Q: How does an antibody grip a site where an acidic helix lies beside a strand, mixing charges that favor water with hydrophobic side chains that avoid it? The target is a bacterial anti-sigma factor antagonist: MKVDVRHVDDVIIVDLEGRLVMGVGDELLREVMNELIAEDWKKILLNLRKVTIIDSSGIGEVVSSWKLGRRFGASVKLLRPAPQVQRTLRLTQLLPLLEVFDEEAEAVASFESD

The starting antibody Fv, numbered sequentially along each chain, is: VH: QVQLQESGPGLVKPSETLSLTCTVSGGSISSRLYSWGWIRQPPGKGLEWIGSITSSGRTSYNPSLKSRVTISVDTSKNQFSLKMNSMTAADTAVYYCARENRNLDGGRITLRQPPLDYWGQGTLVTVSS VL: QSALTQPPSVSGAPGQRVAISCTGSSANIGGFQGFHWYQQLPRTAPKLLIYGNDKRPSGVPDRFSGSQSGTSASLVITGLQPEDEADYFCQSYDYSLKAAVFGTGTKVTVL

Computed backbone of the complex, before any changes:
């Protein structure tokens, strides 16, 4: 899995590309999220658009990232993945708990109303 | 234009504590886009990263020095500081402060090892009895 | 033993090309943020020369270029000039130490 970190104003955008699965993708996401929370970033957008495959460990790490944010006063939101990955996320009954957006500009703007 | 200036004693006795301060001018220390580092260079030798601090006070230290080092920040004075306990002759070096720029590309954030884009002129610290 | 090893010295005549290697000692060296390079002229503080493997800050001539291969990096100077005579240090991250690390340094001599 490939990760890139960028920002728009005070919103951090984590671009994820490839396989968000046990052993590599989940550990890398955990590491990045721990670093962002330690640096006191409060507005974090996980970009799942280029995630090609996600397994239960990857889903668990997305949920853990959101929970970690809530614990430390950070808002964690998602850019919607490809349809095949989105179907896997829906089966976990976790989408109602997470704010998911289709467009980056809309997601970034949403942090102002928090 | 950002400038960094080290200040502190040039001579320290063995077993004493070194205390250095870096004053930042021409820019604010308070941004989350920067962290503030200390680096040393023994005469005729290479560079050694000592540690860094964010404006919120989060520190990272070189593990080989961590037991003896404290880095602190005072955002009201636009300063950050280094204390190093139990100084020995092996600690004789030029000490630099520097800015770690997490956002040198303007849109991208460097989470680990940000480039050191501004350096102080350095201050020689000699440990001698 | 240093985590990043550089040759102690390299030399070249004016106008020539020199290359400086920066070799990581383990798979824990490097990161997704890459390698940085610093130039240290005699009796001066280091100056950022290359960041993120291959990017030049404003004011650095395009005869300086960098690249990464695995846990190693290279700095290339083309059209070597007398003012390039300096010490050059690479920098990266050691994931096992969770610390920034500098290379051992390379002295460039212009003949």
């Amino acid at each position: 899995m490939k990760v890139d970190v960028r920002h728009v104003d005070d919103v951090i955008i984590v671009d994820l590309e490839g396989r968000l699965v046990m052993g590599v993708g989940d550990e890398l996401l955990r590491e990045v999220m721990n670093e962002l929370i330690a640096e006191d970033w409060k507005k974090i957008l996980l970009n799942l658009r280029k995630v090609t495959i996600i397994d239960s460990s990857g889903i668990g790490e997305v949920v853990s990232s959101w929970k970690l944010g809530r614990r430390f006063g950070a808002s964690v939101k998602l850019l919607r993945p490809a349809p095949q990955v989105q179907r896997t996320l829906r089966l976990t009954q976790l989408l109602p708990l997470l704010e998911v957006f289709d467009e980056e500009a809309e997601a970034v703007a949403s942090f102002e109303s928090d | 234009q950002v400038q960094l200036q080290e200040s502190g004693p040039g001579l320290v006795k063995p077993s004493e504590t070194l205390s250095l301060t870096c004053t930042v001018s021409g820019g604010s220390i308070s941004s989350r886009l920067y962290s503030w580092g200390w680096i040393r260079q023994p005469p005729g030798k290479g560079l050694e990263w000592i540690g860094s601090i964010t404006s919120s006070g989060r520190t990272s230290y070189n593990p080989s020095l961590k037991s003896r080092v404290t880095i602190s920040v005072d955002t009201s004075k636009n300063q950050f500081s280094l204390k190093m306990n139990s100084m020995t002759a092996a600690d004789t070096a030029v000490y630099y402060c520097a800015r770690e720029n997490r956002n040198l590309d303007g849109g991208r954030i460097t989470l680990r090892q940000p480039p050191l884009d501004y350096w102080g002129q350095g201050t020689l610290v000699t440990v001698s009895s | 033993q240093s985590a990043l090893t550089q040759p102690p010295s390299v030399s070249g005549a004016p106008g020539q090309r020199v290359a400086i290697s920066c070799t990581g000692s383990s798979a824990n060296i490097g990161g997704f943020q890459g390698f940085h390079w610093y130039q240290q002229l005699p009796r001066t503080a280091p100056k950022l020369l290359i960041y993120g493997n291959d990017k030049r800050p404003s004011g650095v001539p395009d005869r300086f270029s960098g690249s990464q291969s695995g846990t190693s990096a290279s700095l290339v100077i083309t059209g070597l000039q007398p003012e390039d005579e300096a010490d050059y240090f690479c920098q990266s991250y050691d994931y096992s130490l969770k610390a920034a690390v500098f290379g051992t340094g390379t002295k460039v001599t212009v003949l």

A: Polar groups that give up water need new partners, and nonpolar ones need a close fit. All structures and binding changes here are computed, not measured. Each design builds on and is compared with the best so far, the reference.

Q: Would dropping heavy-chain Ile109Ala mean missing a better binder?

A: No, predicted binding declines. The edit shortens a CDR-H3 side chain, but neither version has a reliable bound structure, so contacts cannot explain why.

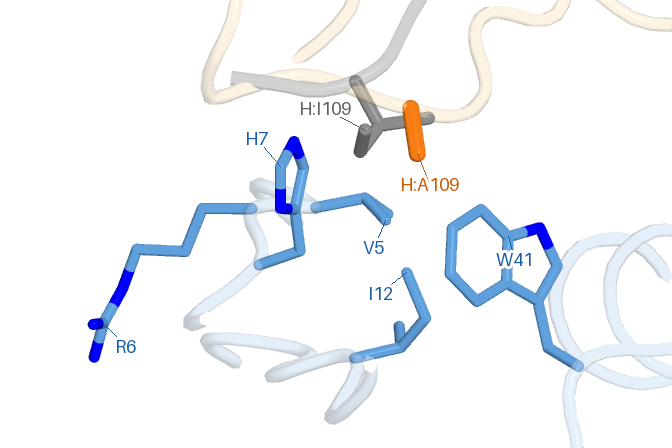
Heavy-chain Ile109Ala, with the old side chain gray, the new one orange, and target residues including Val5 and Trp41 blue. The close-ups each come from a single predicted structure, whose polar contacts are dashed; the text follows the consensus of the predictions, so the two can differ.

Q: Give me a call on heavy-chain Ile109Leu: keep, cut, or indifferent?

A: Keep; predicted binding improves, making this the reference. A defined complex emerges, with the leucine hydrogen-bonding backbone to backbone with target Val5 and nestling against target Val5, His7 and Trp41. Moving the side-chain branch away from the backbone may ease that fit.

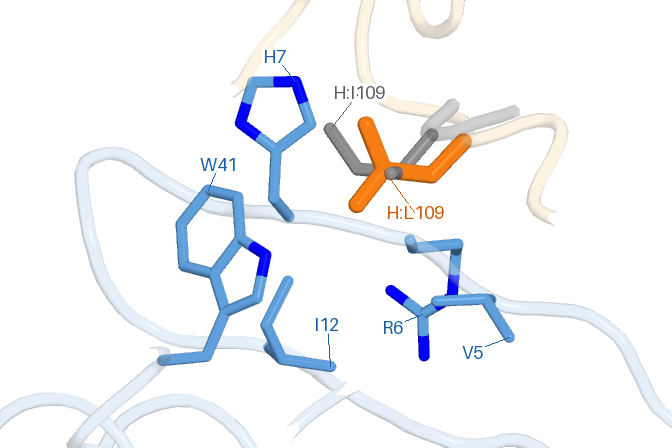
Heavy-chain Ile109Leu with target Val5, His7 and Trp41.

Q: Can heavy-chain Leu33Gln + Thr54Lys + Gly107Thr be regarded as beneficial?

A: No, it is predicted to be inconsequential, so the reference stays. The glutamine loses leucine's contact with target Trp41, while the lysine still touches target Glu39 and adds a salt bridge to target Glu35, perhaps compensating. Heavy-chain 107 keeps its backbone bond to target His7.

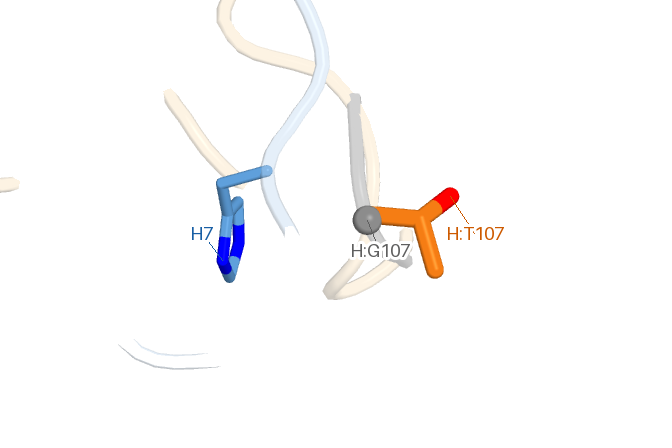
Heavy-chain Gly107Thr with target His7.

Q: Is binding preserved with heavy-chain Ser56Lys?

A: Yes, essentially preserved in the prediction, and the edit is not carried forward. The CDR-H2 serine grazes target Glu39, and lysine only brushes target Ala38 and Asp40.

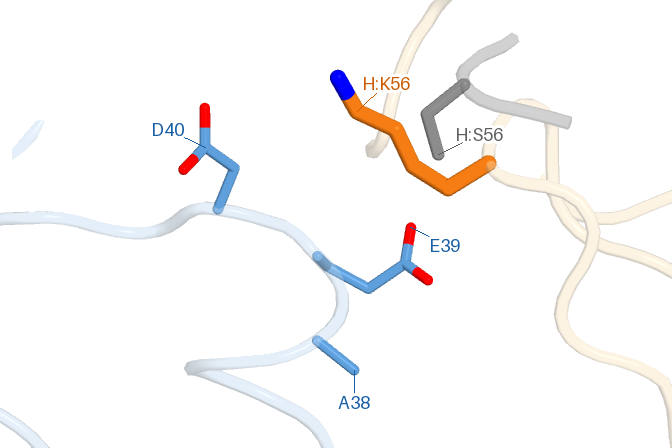
Heavy-chain Ser56Lys with target Ala38, Glu39 and Asp40.

Q: With heavy-chain Arg32Ser + light-chain Gly34Ser, should we expect improvement?

A: No, expect a steep decline and no dependable complex. The CDR-H1 arginine hydrogen-bonds to the backbone of target Asp40 and lies against target Trp41, probably beyond serine's reach. The light-chain glycine has no lasting contact to lose.

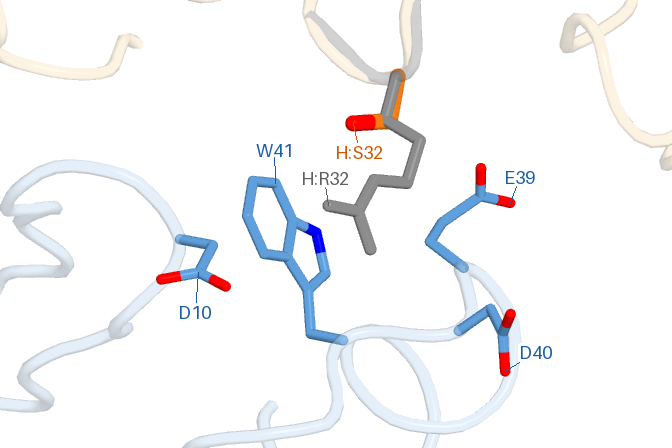
Heavy-chain Arg32Ser overlaid on the reference pose, with target Asp40 and Trp41.

Q: How would heavy-chain Leu33Met + Thr54Glu + Arg58Ile change the interaction?

A: It is predicted to weaken greatly, leaving the placement uncertain. The leucine touches target Trp41, the threonine touches target Glu39, and the arginine meets target Ala38 while salt-bridging Glu39. Removing a positive charge and adding a negative one there could cause repulsion, though no edit is isolated.

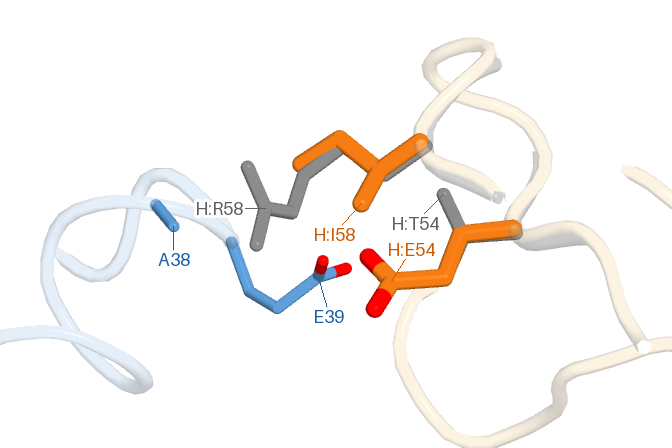
Heavy-chain Thr54Glu + Arg58Ile overlaid on the reference pose, with target Ala38 and Glu39.

Q: Would dropping heavy-chain Arg32Phe + Leu109Ala mean missing a better binder?

A: No, modelled binding falls sharply, with no settled complex. Phenylalanine's side chain cannot donate a hydrogen bond to target Asp40, and alanine offers target Val5, His7 and Trp41 less surface than leucine. Either could be responsible.

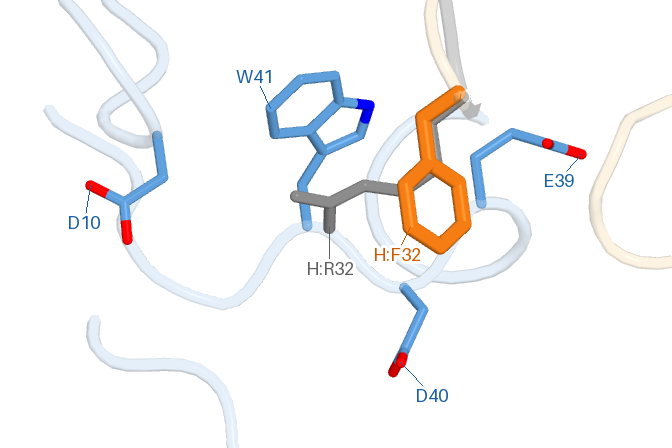
Heavy-chain Arg32Phe overlaid on the reference pose, with target Asp40 and Trp41.

Q: Keep, cut, or indifferent on heavy-chain Arg32Ser alone?

A: Cut; predicted binding is far worse. The complex becomes uncertain even without the light-chain edit, suggesting that arginine's combined hold on target Asp40 and Trp41 is an anchor.

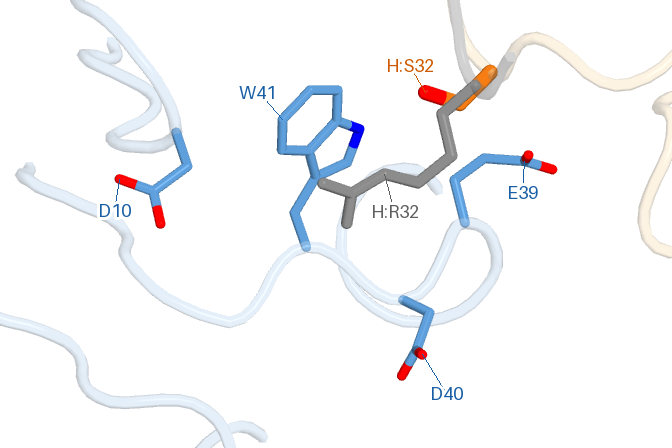
Heavy-chain Arg32Ser with target Asp40 and Trp41.

Q: Is heavy-chain Gly107Pro + heavy-chain Leu109Gly + light-chain Phe32Tyr beneficial?

A: No, it is predicted to be highly detrimental, with no clear binding mode. Proline lacks the backbone NH that may serve the bond to target His7, and glycine removes leucine's packing surface. Tyrosine adds a hydroxyl to a ring touching target Leu28. Their effects cannot be separated.

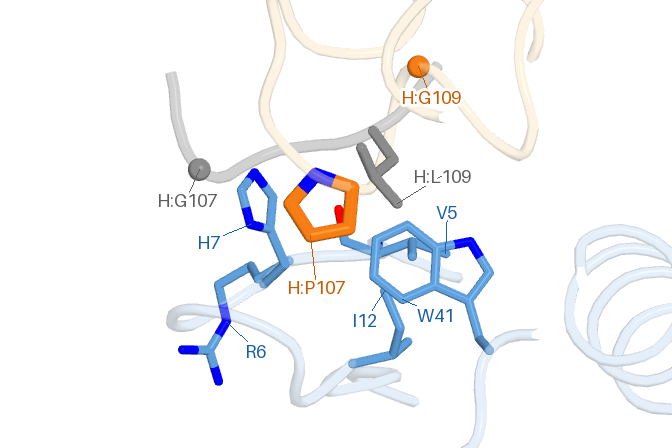
Heavy-chain Gly107Pro + Leu109Gly overlaid on the reference pose, with target Val5, His7 and Trp41.

Q: Is binding preserved with heavy-chain Arg32Lys + Leu33Ile?

A: No, computed binding is greatly reduced, and the complex is unresolved. Both original residues rest on target Trp41. Lysine keeps the charge but lacks arginine's flat guanidinium group, and isoleucine branches differently, so shape may matter at either position.

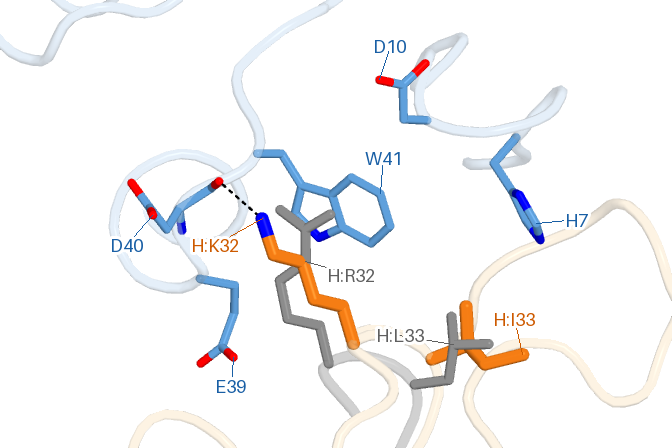
Heavy-chain Arg32Lys + Leu33Ile with target Asp40 and Trp41.

Q: If we introduce heavy-chain Leu111Val, should the binder improve?

A: No, expect a large decline and no trustworthy placement. This CDR-H3 leucine spans strand and helix, touching target Val5, Val32, Glu35 and Leu36. Valine is also hydrophobic, but probably too short.

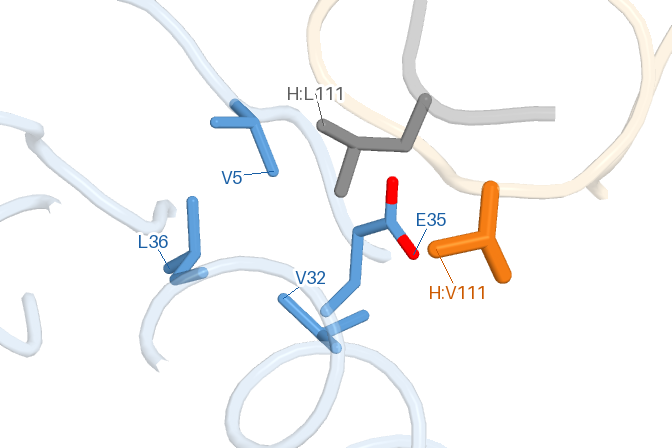
Heavy-chain Leu111Val with target Val5, Val32, Glu35 and Leu36.

Q: How would heavy-chain Ser56Pro + light-chain Phe32Pro change the interaction?

A: It is expected to weaken, without a reliable structure. The serine only skims target Glu39, while the CDR-L1 phenylalanine leans on target Leu28. Losing the ring or constraining either loop with proline might explain it.

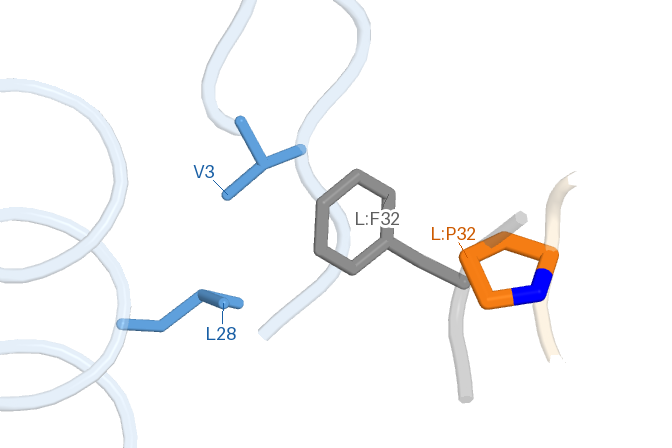
Light-chain Phe32Pro with target Val3 and Leu28.

Q: Would dropping heavy-chain Gly107Asp mean missing a better binder?

A: Yes, it is predicted to bind better and becomes the reference. The backbone bond to target His7 persists, and heavy-chain Gly106 adds another. Target Glu39 trades its salt bridge and packing with heavy-chain Arg102 for hydrogen bonds with heavy-chain Thr54 and Ser56. The aspartate gains no contact itself, so its effect is probably indirect.

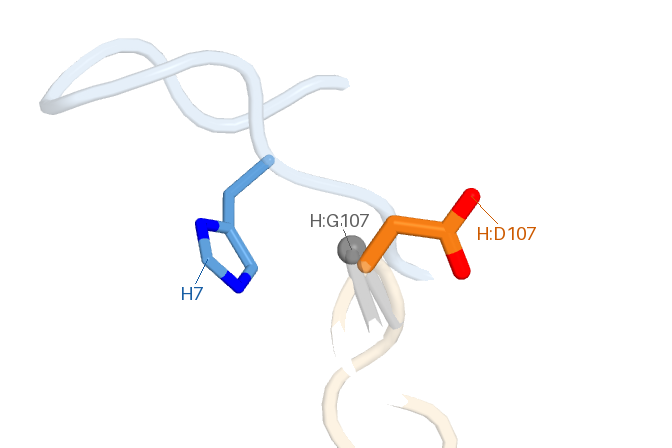
Heavy-chain Gly107Asp with target His7.

Q: Your call on heavy-chain Ser56Glu + Arg102Gly + Leu109Ile: keep, cut, or indifferent?

A: Cut; predicted binding worsens greatly, and no convincing complex forms. An acid replaces the serine bonded to target Glu39, and arginine's salt bridge to target Glu35 goes. The less favored isoleucine also returns where leucine meets target Val5, His7, Ile12 and Trp41. All three may contribute.

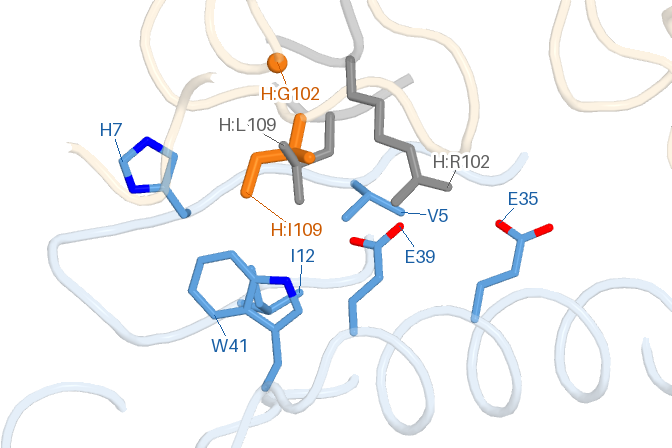
Heavy-chain Arg102Gly + Leu109Ile with target Val5, Glu35 and Trp41.

Q: Can heavy-chain Leu33Tyr + Ser56Lys be regarded as beneficial?

A: Yes, predicted binding improves, and both edits enter the reference. Tyrosine maintains the contact with target Trp41. Lysine lies against target Asp40 and forms a salt bridge with it, while heavy-chain positions 54 and 56 lose their hydrogen bonds to target Glu39. Lysine alone is neutral on an earlier reference, so the gain could reflect the tyrosine, the changed context or both.

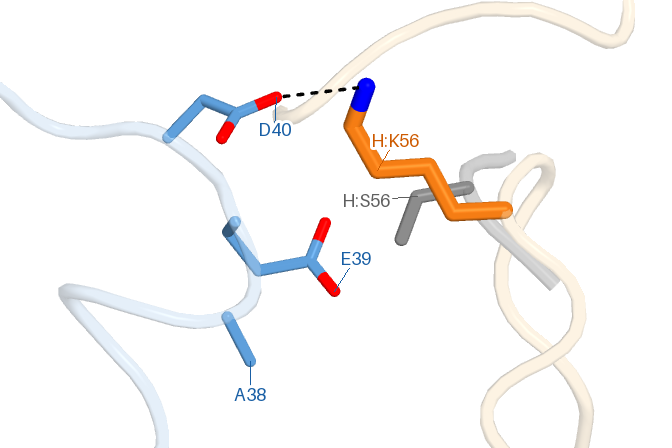
Heavy-chain Ser56Lys with target Ala38, Glu39 and Asp40.

Q: Is binding preserved with heavy-chain Arg102Leu + Asp107Asn + Thr110Asp?

A: Preserved and greatly improved in the prediction, so this becomes the reference. The leucine gives up arginine's salt bridge to target Glu35, the asparagine retains the backbone bond to target His7, and heavy-chain 110 has no persistent contact before or after.

Elsewhere, heavy-chain Thr54 regains its bond to target Glu39, heavy-chain Lys56 settles against that glutamate, and light-chain Gln33 hydrogen-bonds to target Asp4. Heavy-chain Arg58 loses a salt bridge to target Glu35, and heavy-chain Leu111 leaves target Val32 and Glu35. These exchanges do not readily explain so large a gain, and no single edit can take the credit.

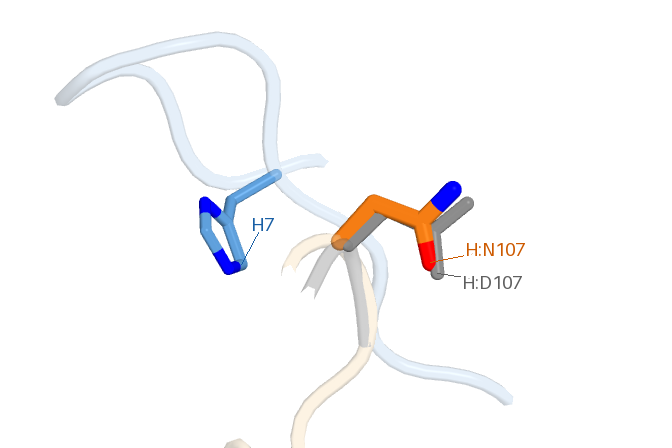
Heavy-chain Asp107Asn with target His7.

Q: With heavy-chain Leu109Glu + heavy-chain Leu111Trp + light-chain Phe32Leu, should we expect improvement?

A: No, expect a severe decline and an undefined complex. Glutamate brings charge to the patch around target Val5 and Trp41, tryptophan may crowd target Leu36, and leucine replaces a ring covering target Val3, Val5 and Val32. Any of these could hurt.

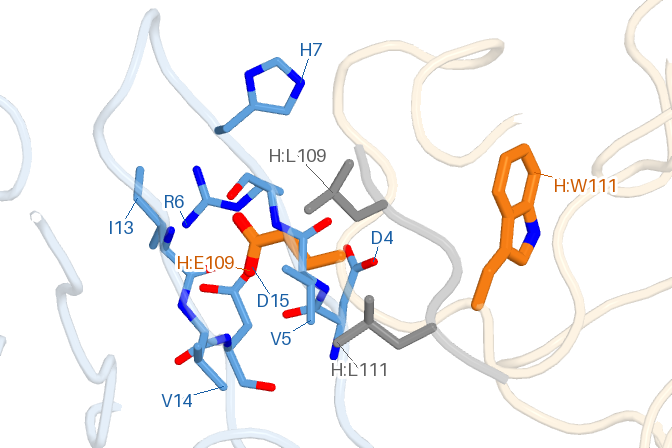
Heavy-chain Leu109Glu + Leu111Trp overlaid on the reference pose, with target Val5, His7 and Val14.

Q: Which design is best overall?

A: The one carrying heavy-chain Leu33Tyr + Ser56Lys + Arg102Leu + Gly107Asn + Ile109Leu + Thr110Asp. It has a confidently modelled interface and is predicted to bind far better than the start: VH: QVQLQESGPGLVKPSETLSLTCTVSGGSISSRYYSWGWIRQPPGKGLEWIGSITSKGRTSYNPSLKSRVTISVDTSKNQFSLKMNSMTAADTAVYYCARENLNLDGNRLDLRQPPLDYWGQGTLVTVSS VL: QSALTQPPSVSGAPGQRVAISCTGSSANIGGFQGFHWYQQLPRTAPKLLIYGNDKRPSGVPDRFSGSQSGTSASLVITGLQPEDEADYFCQSYDYSLKAAVFGTGTKVTVL

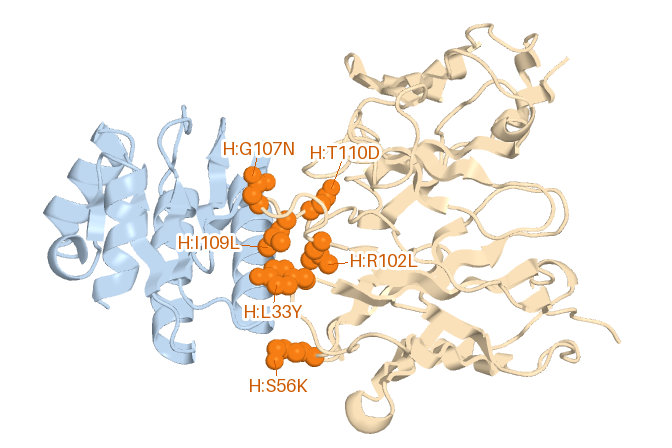
The whole final complex, with the target pale blue, the binder pale orange and side chains that differ from the start as orange spheres.

Q: What does this target want from a binder?

A: The predictions favor a CDR-H3 that pairs its backbone with target Val5 and His7, using leucine at heavy-chain 109 and asparagine or aspartate at 107. Heavy-chain Leu111 and light-chain Phe32 cover nearby hydrophobic surface. Target Trp41 is best met by arginine at heavy-chain 32, with tyrosine or leucine at 33.

Around this core, the favored design gives the acids polar or positive partners. Heavy-chain Arg108 pairs with target Asp4, heavy-chain Thr54 with target Glu39, heavy-chain Arg112 with target Glu31 and Glu35, and light-chain Lys98 with target Glu31. An extra salt bridge, however, does not guarantee a predicted gain.

The predictions argue against replacing heavy-chain Arg32, shortening heavy-chain Leu111, or putting isoleucine or alanine at heavy-chain 109. Less certainly, because the evidence comes from combined edits, they disfavor prolines in the contacting loops, charge in the hydrophobic patch and acids facing target Glu39.